# Shaping a nanobody against polyamine aminopropyltransferase

A tryptophan sat on a loop of our target, a polyamine aminopropyltransferase from Betaproteobacteria, flanked by a glutamate and a valine. Around it lay aromatic strand residues and several charged loops. The binder was a nanobody, and all structures and changes in binding below came from computation, not measurement.

Target sequence: MKRALPEVNFSDFGEVRYLHLGTEWVQGSMKLDAPFEIELEYVQRMMAWLLFVDPAEVAKRHAMQLGLGAASLTKFCRKTLRMRTTAIELNPQVVAACRGWFKLPADDAKLRVVVADAQTEIRKPEWQGTVDALQVDLYDHEAAAPVLDSEDFYADCRRLLTEDGCMTVNLFGRSSSYERSVEKIAAAFGQEALWAFRPTREGNTIVLAQRSPSRPKRPALAERAQSIQTRWHLPAPKWLRVFKPIDR

Starting binder: QVQLVESGGGLVQPGGSLRLSCAASGSISRISIRGWYRQAPGKQRELVAHISFIGITRYADSVKGRFTISRDNAKNTVYLQMNSLKPEDTAVYYCNERPALGRSADPDDDDGYDSWGQGTQVTVSS

Backbone model:
Amino acid sequence: MKRALPEVNFSDFGEVRYLHLGTEWVQGSMKLDAPFEIELEYVQRMMAWLLFVDPAEVAKRHAMQLGLGAASLTKFCRKTLRMRTTAIELNPQVVAACRGWFKLPADDAKLRVVVADAQTEIRKPEWQGTVDALQVDLYDHEAAAPVLDSEDFYADCRRLLTEDGCMTVNLFGRSSSYERSVEKIAAAFGQEALWAFRPTREGNTIVLAQRSPSRPKRPALAERAQSIQTRWHLPAPKWLRVFKPIDR
Amino acid sequence: QVQLVESGGGLVQPGGSLRLSCAASGSISRISIRGWYRQAPGKQRELVAHISFIGITRYADSVKGRFTISRDNAKNTVYLQMNSLKPEDTAVYYCNERPALGRSADPDDDDGYDSWGQGTQVTVSS
């Protein structure tokens, strides 16, 4: 049981601050002049669950992040969307860095940052059936695979969700691990529940899984995407060109 | 689409120096890792050096202390200063560009997101 957690550092380049976990790889970012906006395209795409929610109901819902990164999703969900927000992070130094360098607010009545192993924490009774938007970003660049990626893990993720809840997961689209991860998600959620983006230029491939499958028609999605852009300044209309159900 | 053009290769005597350049154009990732690889005849391609968008460098053990990688972000150009050249440095040198987020660290993983130049020949012989 010897698990060395990486050193936590940051770098500034242009008007952006980048989080590093002991390597040259970027684990998250923040615009220095707009710290509550989401800077990275794939992180913006992790908000695709908004396509399936009435905008008026968003602030009443619960977002949970597995993997904190530079707290971009956590800050956005708590401050911009005004949601109840829970983040689960294994490394307490990442939490400290997010508070000290990345403008993560202190916990309050609607914000809770939990230092824990996500695999263990999500099995606790207090979380079951309580999450409307589950956002999973646990990718290990050295292993070229997510650190938690079993069918049992995705089944545990599904049990967290409310009836109308969704999970979004950061994967990498042409890696051999991508297809294996999608198969495991489909085994847990059902094939009909899955949507995917085409990869970003950097290779990030966001997969969305619904607890209760639905396939709104394209005009309804377009109307919703425009509302998302107007309300929250996310590029949701652009998502519709690259975000589709995964059909067999 | 990123296009990479190498220059600066050539024939040089042992102990000599060369400076390779790699100019990038097109849709260049802001947060890229740029690198040099080399492939000698009959050998597998190997990392020589890479440099992140913020200047963090790595070098193969065989070139440490002799080679220096640098980048000029204004020109989208990466350089490899090669000093104290040896016959075993003879190879085709390729530059590459890879995003600093969301990609495999394994150089053999074919994820399709790296961009590669056409290569430039470096020959070290008397």

Numbering runs sequentially along each chain, not by an antibody scheme. Initially, the binder's CDR1 touched target F13 and Y18, while CDR2 covered those residues and E24. CDR3 reached target W25, V26 and the loops around H141, R174 and E202. Each step was compared with the parent sequence, the best design up to then.

## Step 1: H50F and I54Y

As a result of H50F and I54Y in CDR2, predicted affinity was neither gained nor lost. Binder H50 had hydrogen-bonded to target E24, whereas phenylalanine made no steady contact. Y54 gave up isoleucine's packing on target F13 but hydrogen-bonded to H20 and the T23 backbone. Gains and losses may have cancelled, and the parent sequence stayed.

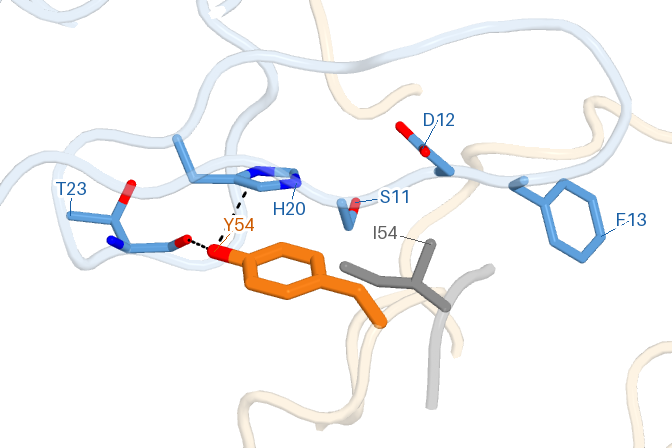
I54Y near target S11, F13, H20 and T23, with the old side chain gray, the new one orange and target residues blue. Dashes in these pictures mark polar contacts in a single prediction; the description keeps to bonds found in a majority of the models.

## Step 2: S27Q and F53V

The S27Q/F53V variant's predicted affinity decreased, and it was dropped. No reliable pose emerged. In the parent sequence, S27 of CDR1 only grazed target R201, while F53 of CDR2 lay against target F13, Y18 and V26. Shrinking that ring was the likelier cause, though the pair did not isolate it.

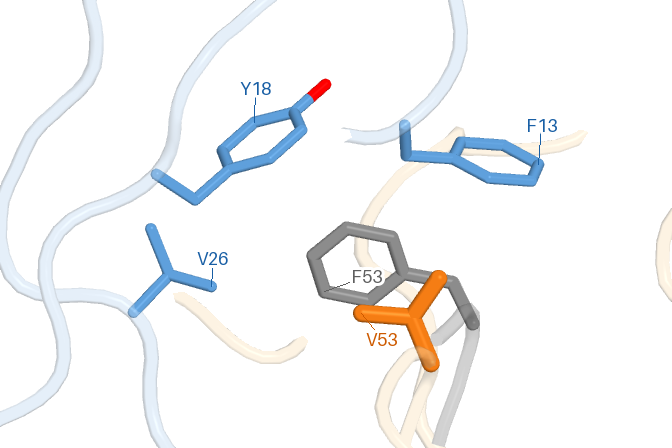
F53V beside target F13, Y18 and V26.

## Step 3: D111N

With the binder taking on D111N in CDR3, its modelled engagement was preserved. Aspartate had brushed target R174, and asparagine brushed R174 and S175. The charge apparently contributed little at this loose edge, and the parent sequence remained.

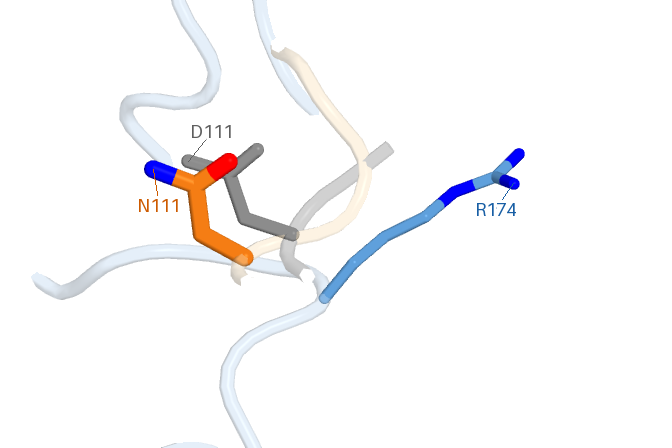
D111N beside target R174.

## Step 4: P99L and L101I

With P99L and L101I in CDR3, the binder was predicted to grip about the same. L99 kept proline's contact with target E202 and added R201. I101 retained leucine's contacts with target L40 and E202 but traded V26 for Y42. This partly hydrophobic patch seemed to accept either isomer. Neither swap was kept.

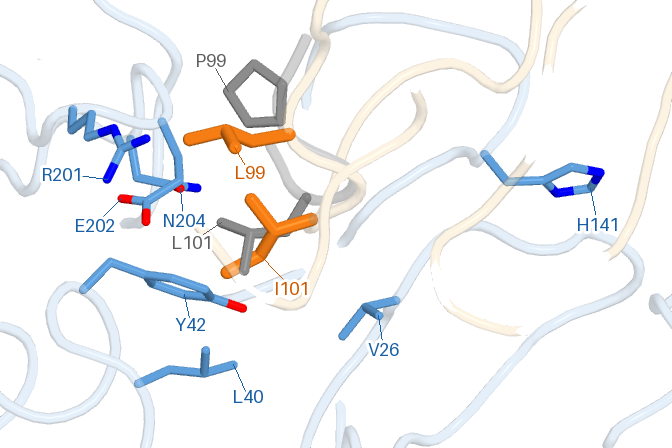
L101I and P99L among target V26, L40, Y42, R201 and E202.

## Step 5: L101P

The computed verdict on L101P was destabilizing for binding, so leucine stayed. It had rested on target V26, L40 and E202, whereas the proline variant had no dependable pose. Proline reaches less far, lacks a backbone NH and restricts the loop, any of which could explain why it fared worse than isoleucine.

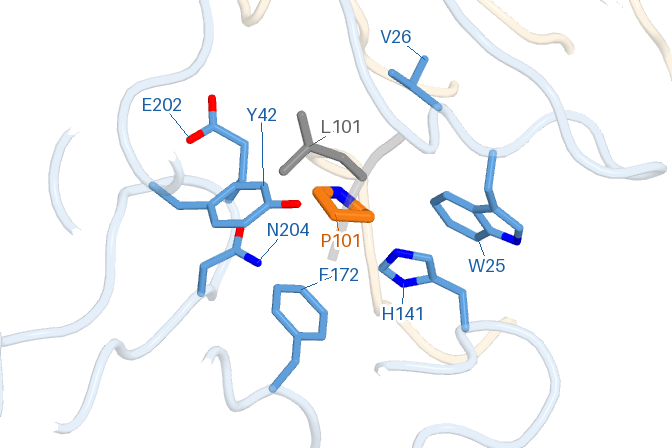
L101P near target V26, Y42, H141 and E202.

## Step 6: F53A

Once F53A was introduced, the predicted interaction weakened, and the swap was discarded. The model could not place this binder with confidence. A methyl group presumably could not replace a ring spanning target F13, Y18 and V26. This single swap supported the suspicion raised by F53V.

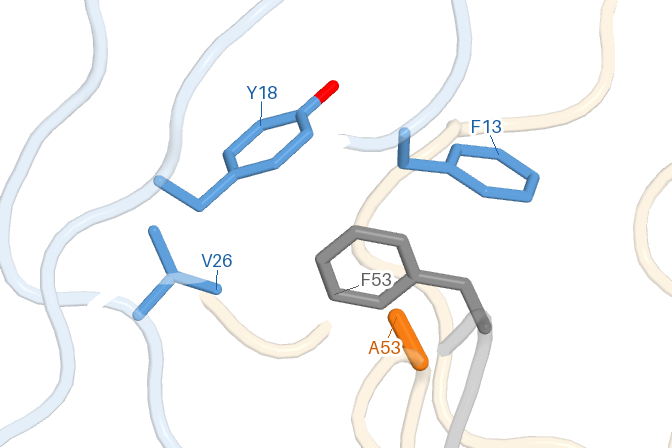
F53A beside target F13, Y18 and V26.

## Step 7: F53Y and D110Q

As a result of F53Y and D110Q, computed affinity neither rose nor fell. Y53 kept the ring's packing and added hydrogen bonds to target S11 and H20. In CDR3, Q110 lost aspartate's faint contact with target R174. The extra hydrogen bonds brought no net benefit, perhaps because burying a hydroxyl costs its bonds to water. The parent sequence stood.

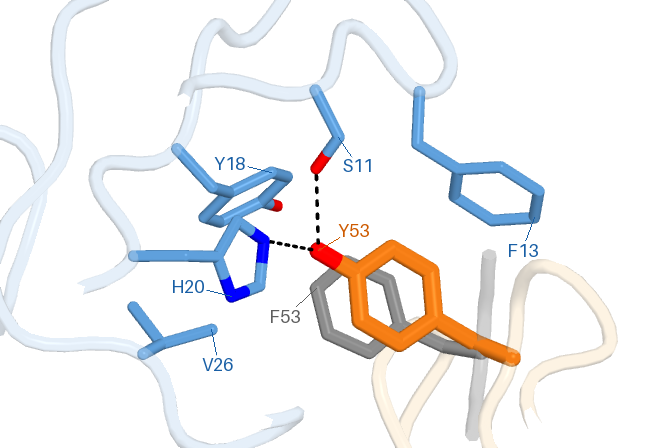
F53Y among target S11, F13, Y18, H20 and V26.

## Step 8: F53W and D110Q

The F53W/D110Q variant's predicted affinity decreased, and it was set aside. Its pose was too uncertain to read. Because D110Q also appeared in step 7, the difference pointed to tryptophan. Its double ring was probably too bulky for the space by target F13, Y18 and V26.

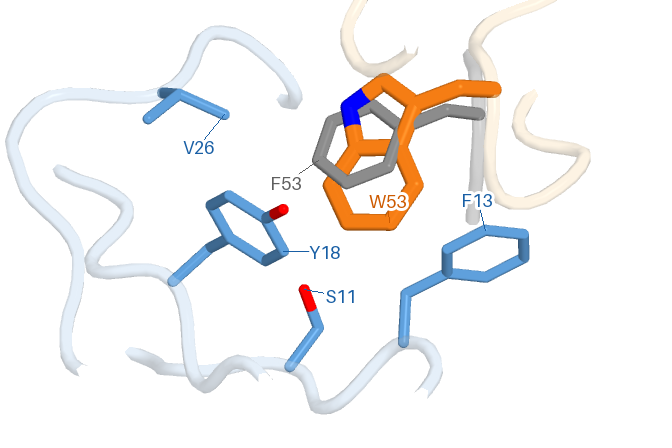
F53W near target S11, F13, Y18 and V26.

## Step 9: Y113G

When the binder took on Y113G in CDR3, its predicted engagement was greatly enhanced, making this the new parent sequence. Tyrosine had lain against target R174, P199 and G203, while glycine only skimmed R201 and E202. Elsewhere, binder R58 gained a salt bridge with target E142, and A100 met W25. Local contacts did not explain so large a gain. Possibly the tyrosine had held the loop in an awkward position.

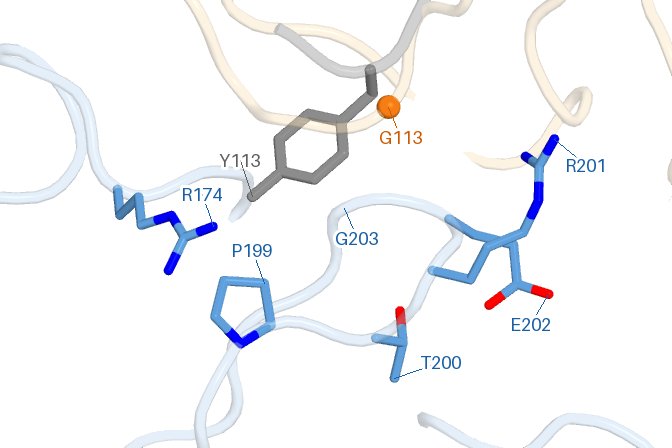
Y113G beside target R174 and the P199–G203 loop.

## Step 10: S27N and R34M

With S27N and R34M in CDR1, the binder was predicted to grip better, and both were carried forward. N27 settled against target R201, which serine had hardly reached. Position 34 had no steady target contact before or after, so any effect there was probably indirect. Binder D111 also gained a backbone hydrogen bond to target R174. The credit could not be divided between the swaps.

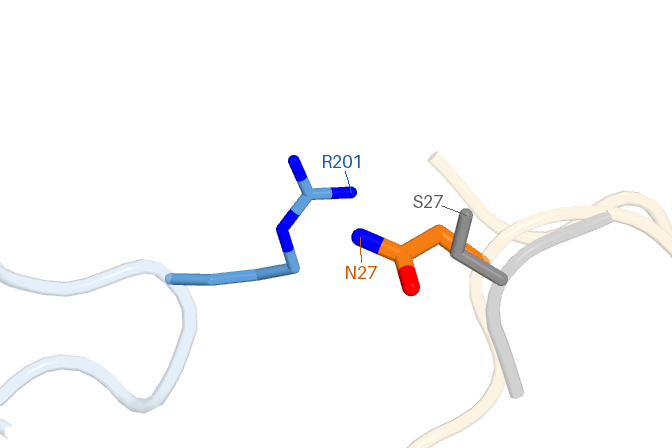
S27N beside target R201.

## Step 11: F53Y and R103P

F53Y with R103P was computed to be destabilizing for binding, and the parent sequence stayed. Y53 repeated its contacts from step 7. In CDR3, R103 had packed on target W25, formed a salt bridge with E142 and shared a backbone hydrogen bond with A143. Proline lost these and touched F172 instead. Since Y53 had been tolerated earlier, R103P was the likelier cause.

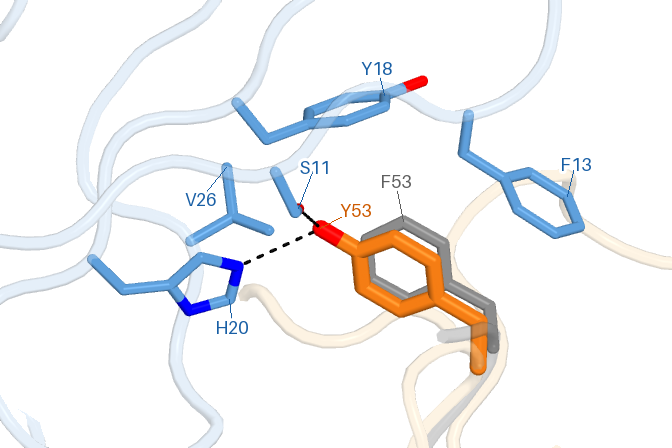
F53Y among target S11, F13, Y18, H20 and V26.

## Step 12: P99S and G113F

Once P99S and G113F were introduced in CDR3, the predicted interaction strengthened, and both entered the parent sequence. S99 touched target E202 as proline had. Where glycine had only grazed R201, F113 spread over target F172, R174, P199 and R201 through G203.

A ring could therefore fit here. Tyrosine's hydroxyl may have been the earlier problem, or the intervening swaps and the more flexible S99 may have let the ring seat differently.

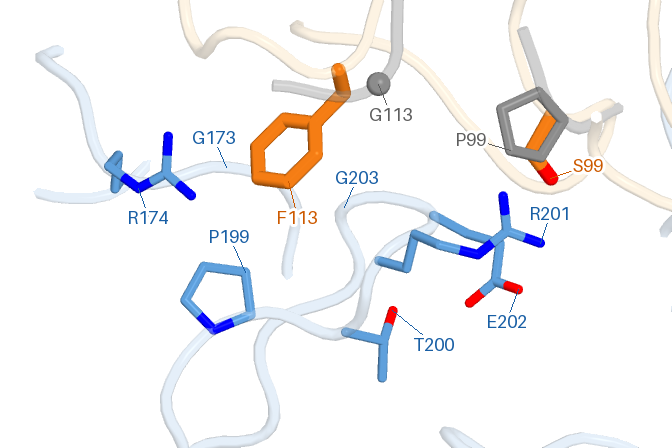
G113F and P99S near target R174, P199, R201, E202 and G203.

## Step 13: A100I and R103N

As a result of A100I and R103N in CDR3, much predicted affinity was lost, and both were rejected. I100 touched target E24, W25 and V26 but lacked alanine's backbone hydrogen bond with V26. N103 merely brushed target F172, giving up arginine's contacts with W25 and E142 through A144. The bulkier isoleucine may have displaced the backbone, and asparagine lacked arginine's reach and charge. Either could have driven the loss.

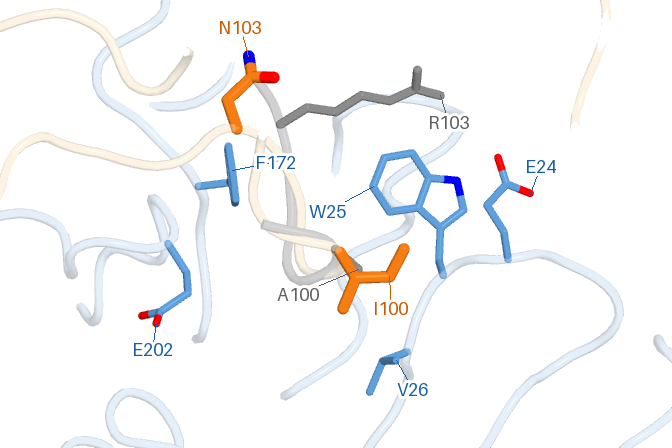
R103N and A100I near target E24, W25, V26 and F172, with the old binder laid onto the new pose.

## Step 14: I31L and R98G

The I31L/R98G variant's predicted affinity increased, and both swaps were kept. In CDR1, L31 retained the contact with target Y18 and added E202. In CDR3, G98 gave up arginine's packing on target W25, which binder H50 now touched. Binder S29 also gained a hydrogen bond to target E202. Removing the arginine may have allowed this repacking, but neither swap was tested alone. Binder R103 lost its salt bridge with target E142, so that bond appeared dispensable.

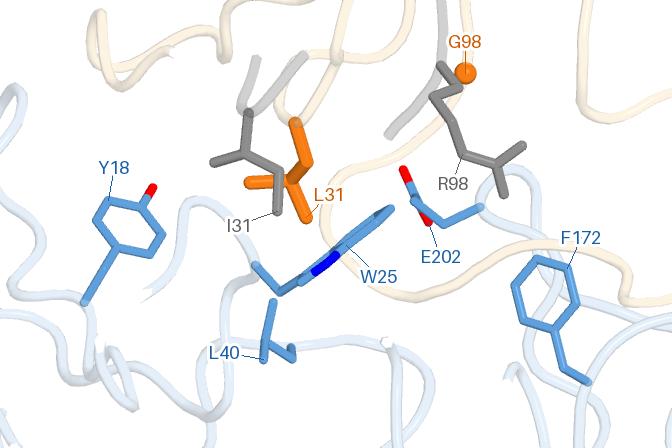
I31L and R98G near target Y18, W25 and E202.

## The resulting design

The best design was that of step 14, carrying S27N, I31L, R34M, R98G, P99S and Y113F. It was predicted to bind far better than the start, with a confidently modelled interface.

Final binder: QVQLVESGGGLVQPGGSLRLSCAASGNISRLSIMGWYRQAPGKQRELVAHISFIGITRYADSVKGRFTISRDNAKNTVYLQMNSLKPEDTAVYYCNEGSALGRSADPDDDDGFDSWGQGTQVTVSS

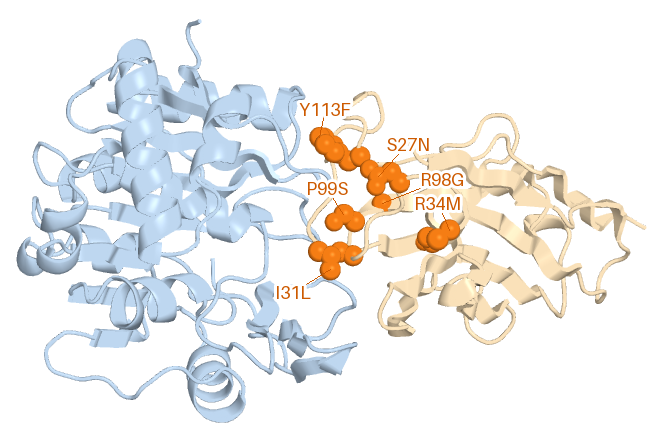
The final complex, with the target pale blue, the binder pale orange and side chains that differ from the start as orange spheres.

## What this target wants from a binder

The predictions favored a single aromatic ring at binder position 53, against target F13, Y18 and V26, and a branched aliphatic side chain at 101, by target L40 and Y42. They favored keeping a small alanine at 100, its backbone bonded to target V26, and arginine at 103, reaching W25 and the H141 loop. The evidence for those last two came from paired swaps.

Around this core, binder H50 and R58 supplied polar partners for target E24, while N27, S29 and L31 met R201 and E202. At binder 113, the predictions favored glycine over tyrosine, and then phenylalanine, together with S99, over glycine.

They argued against small residues or tryptophan at binder 53, proline at 101, and probably shortening 103 or enlarging 100. Extra hydrogen bonds from tyrosine at 53 or 54 brought no net predicted gain in the pairs tried.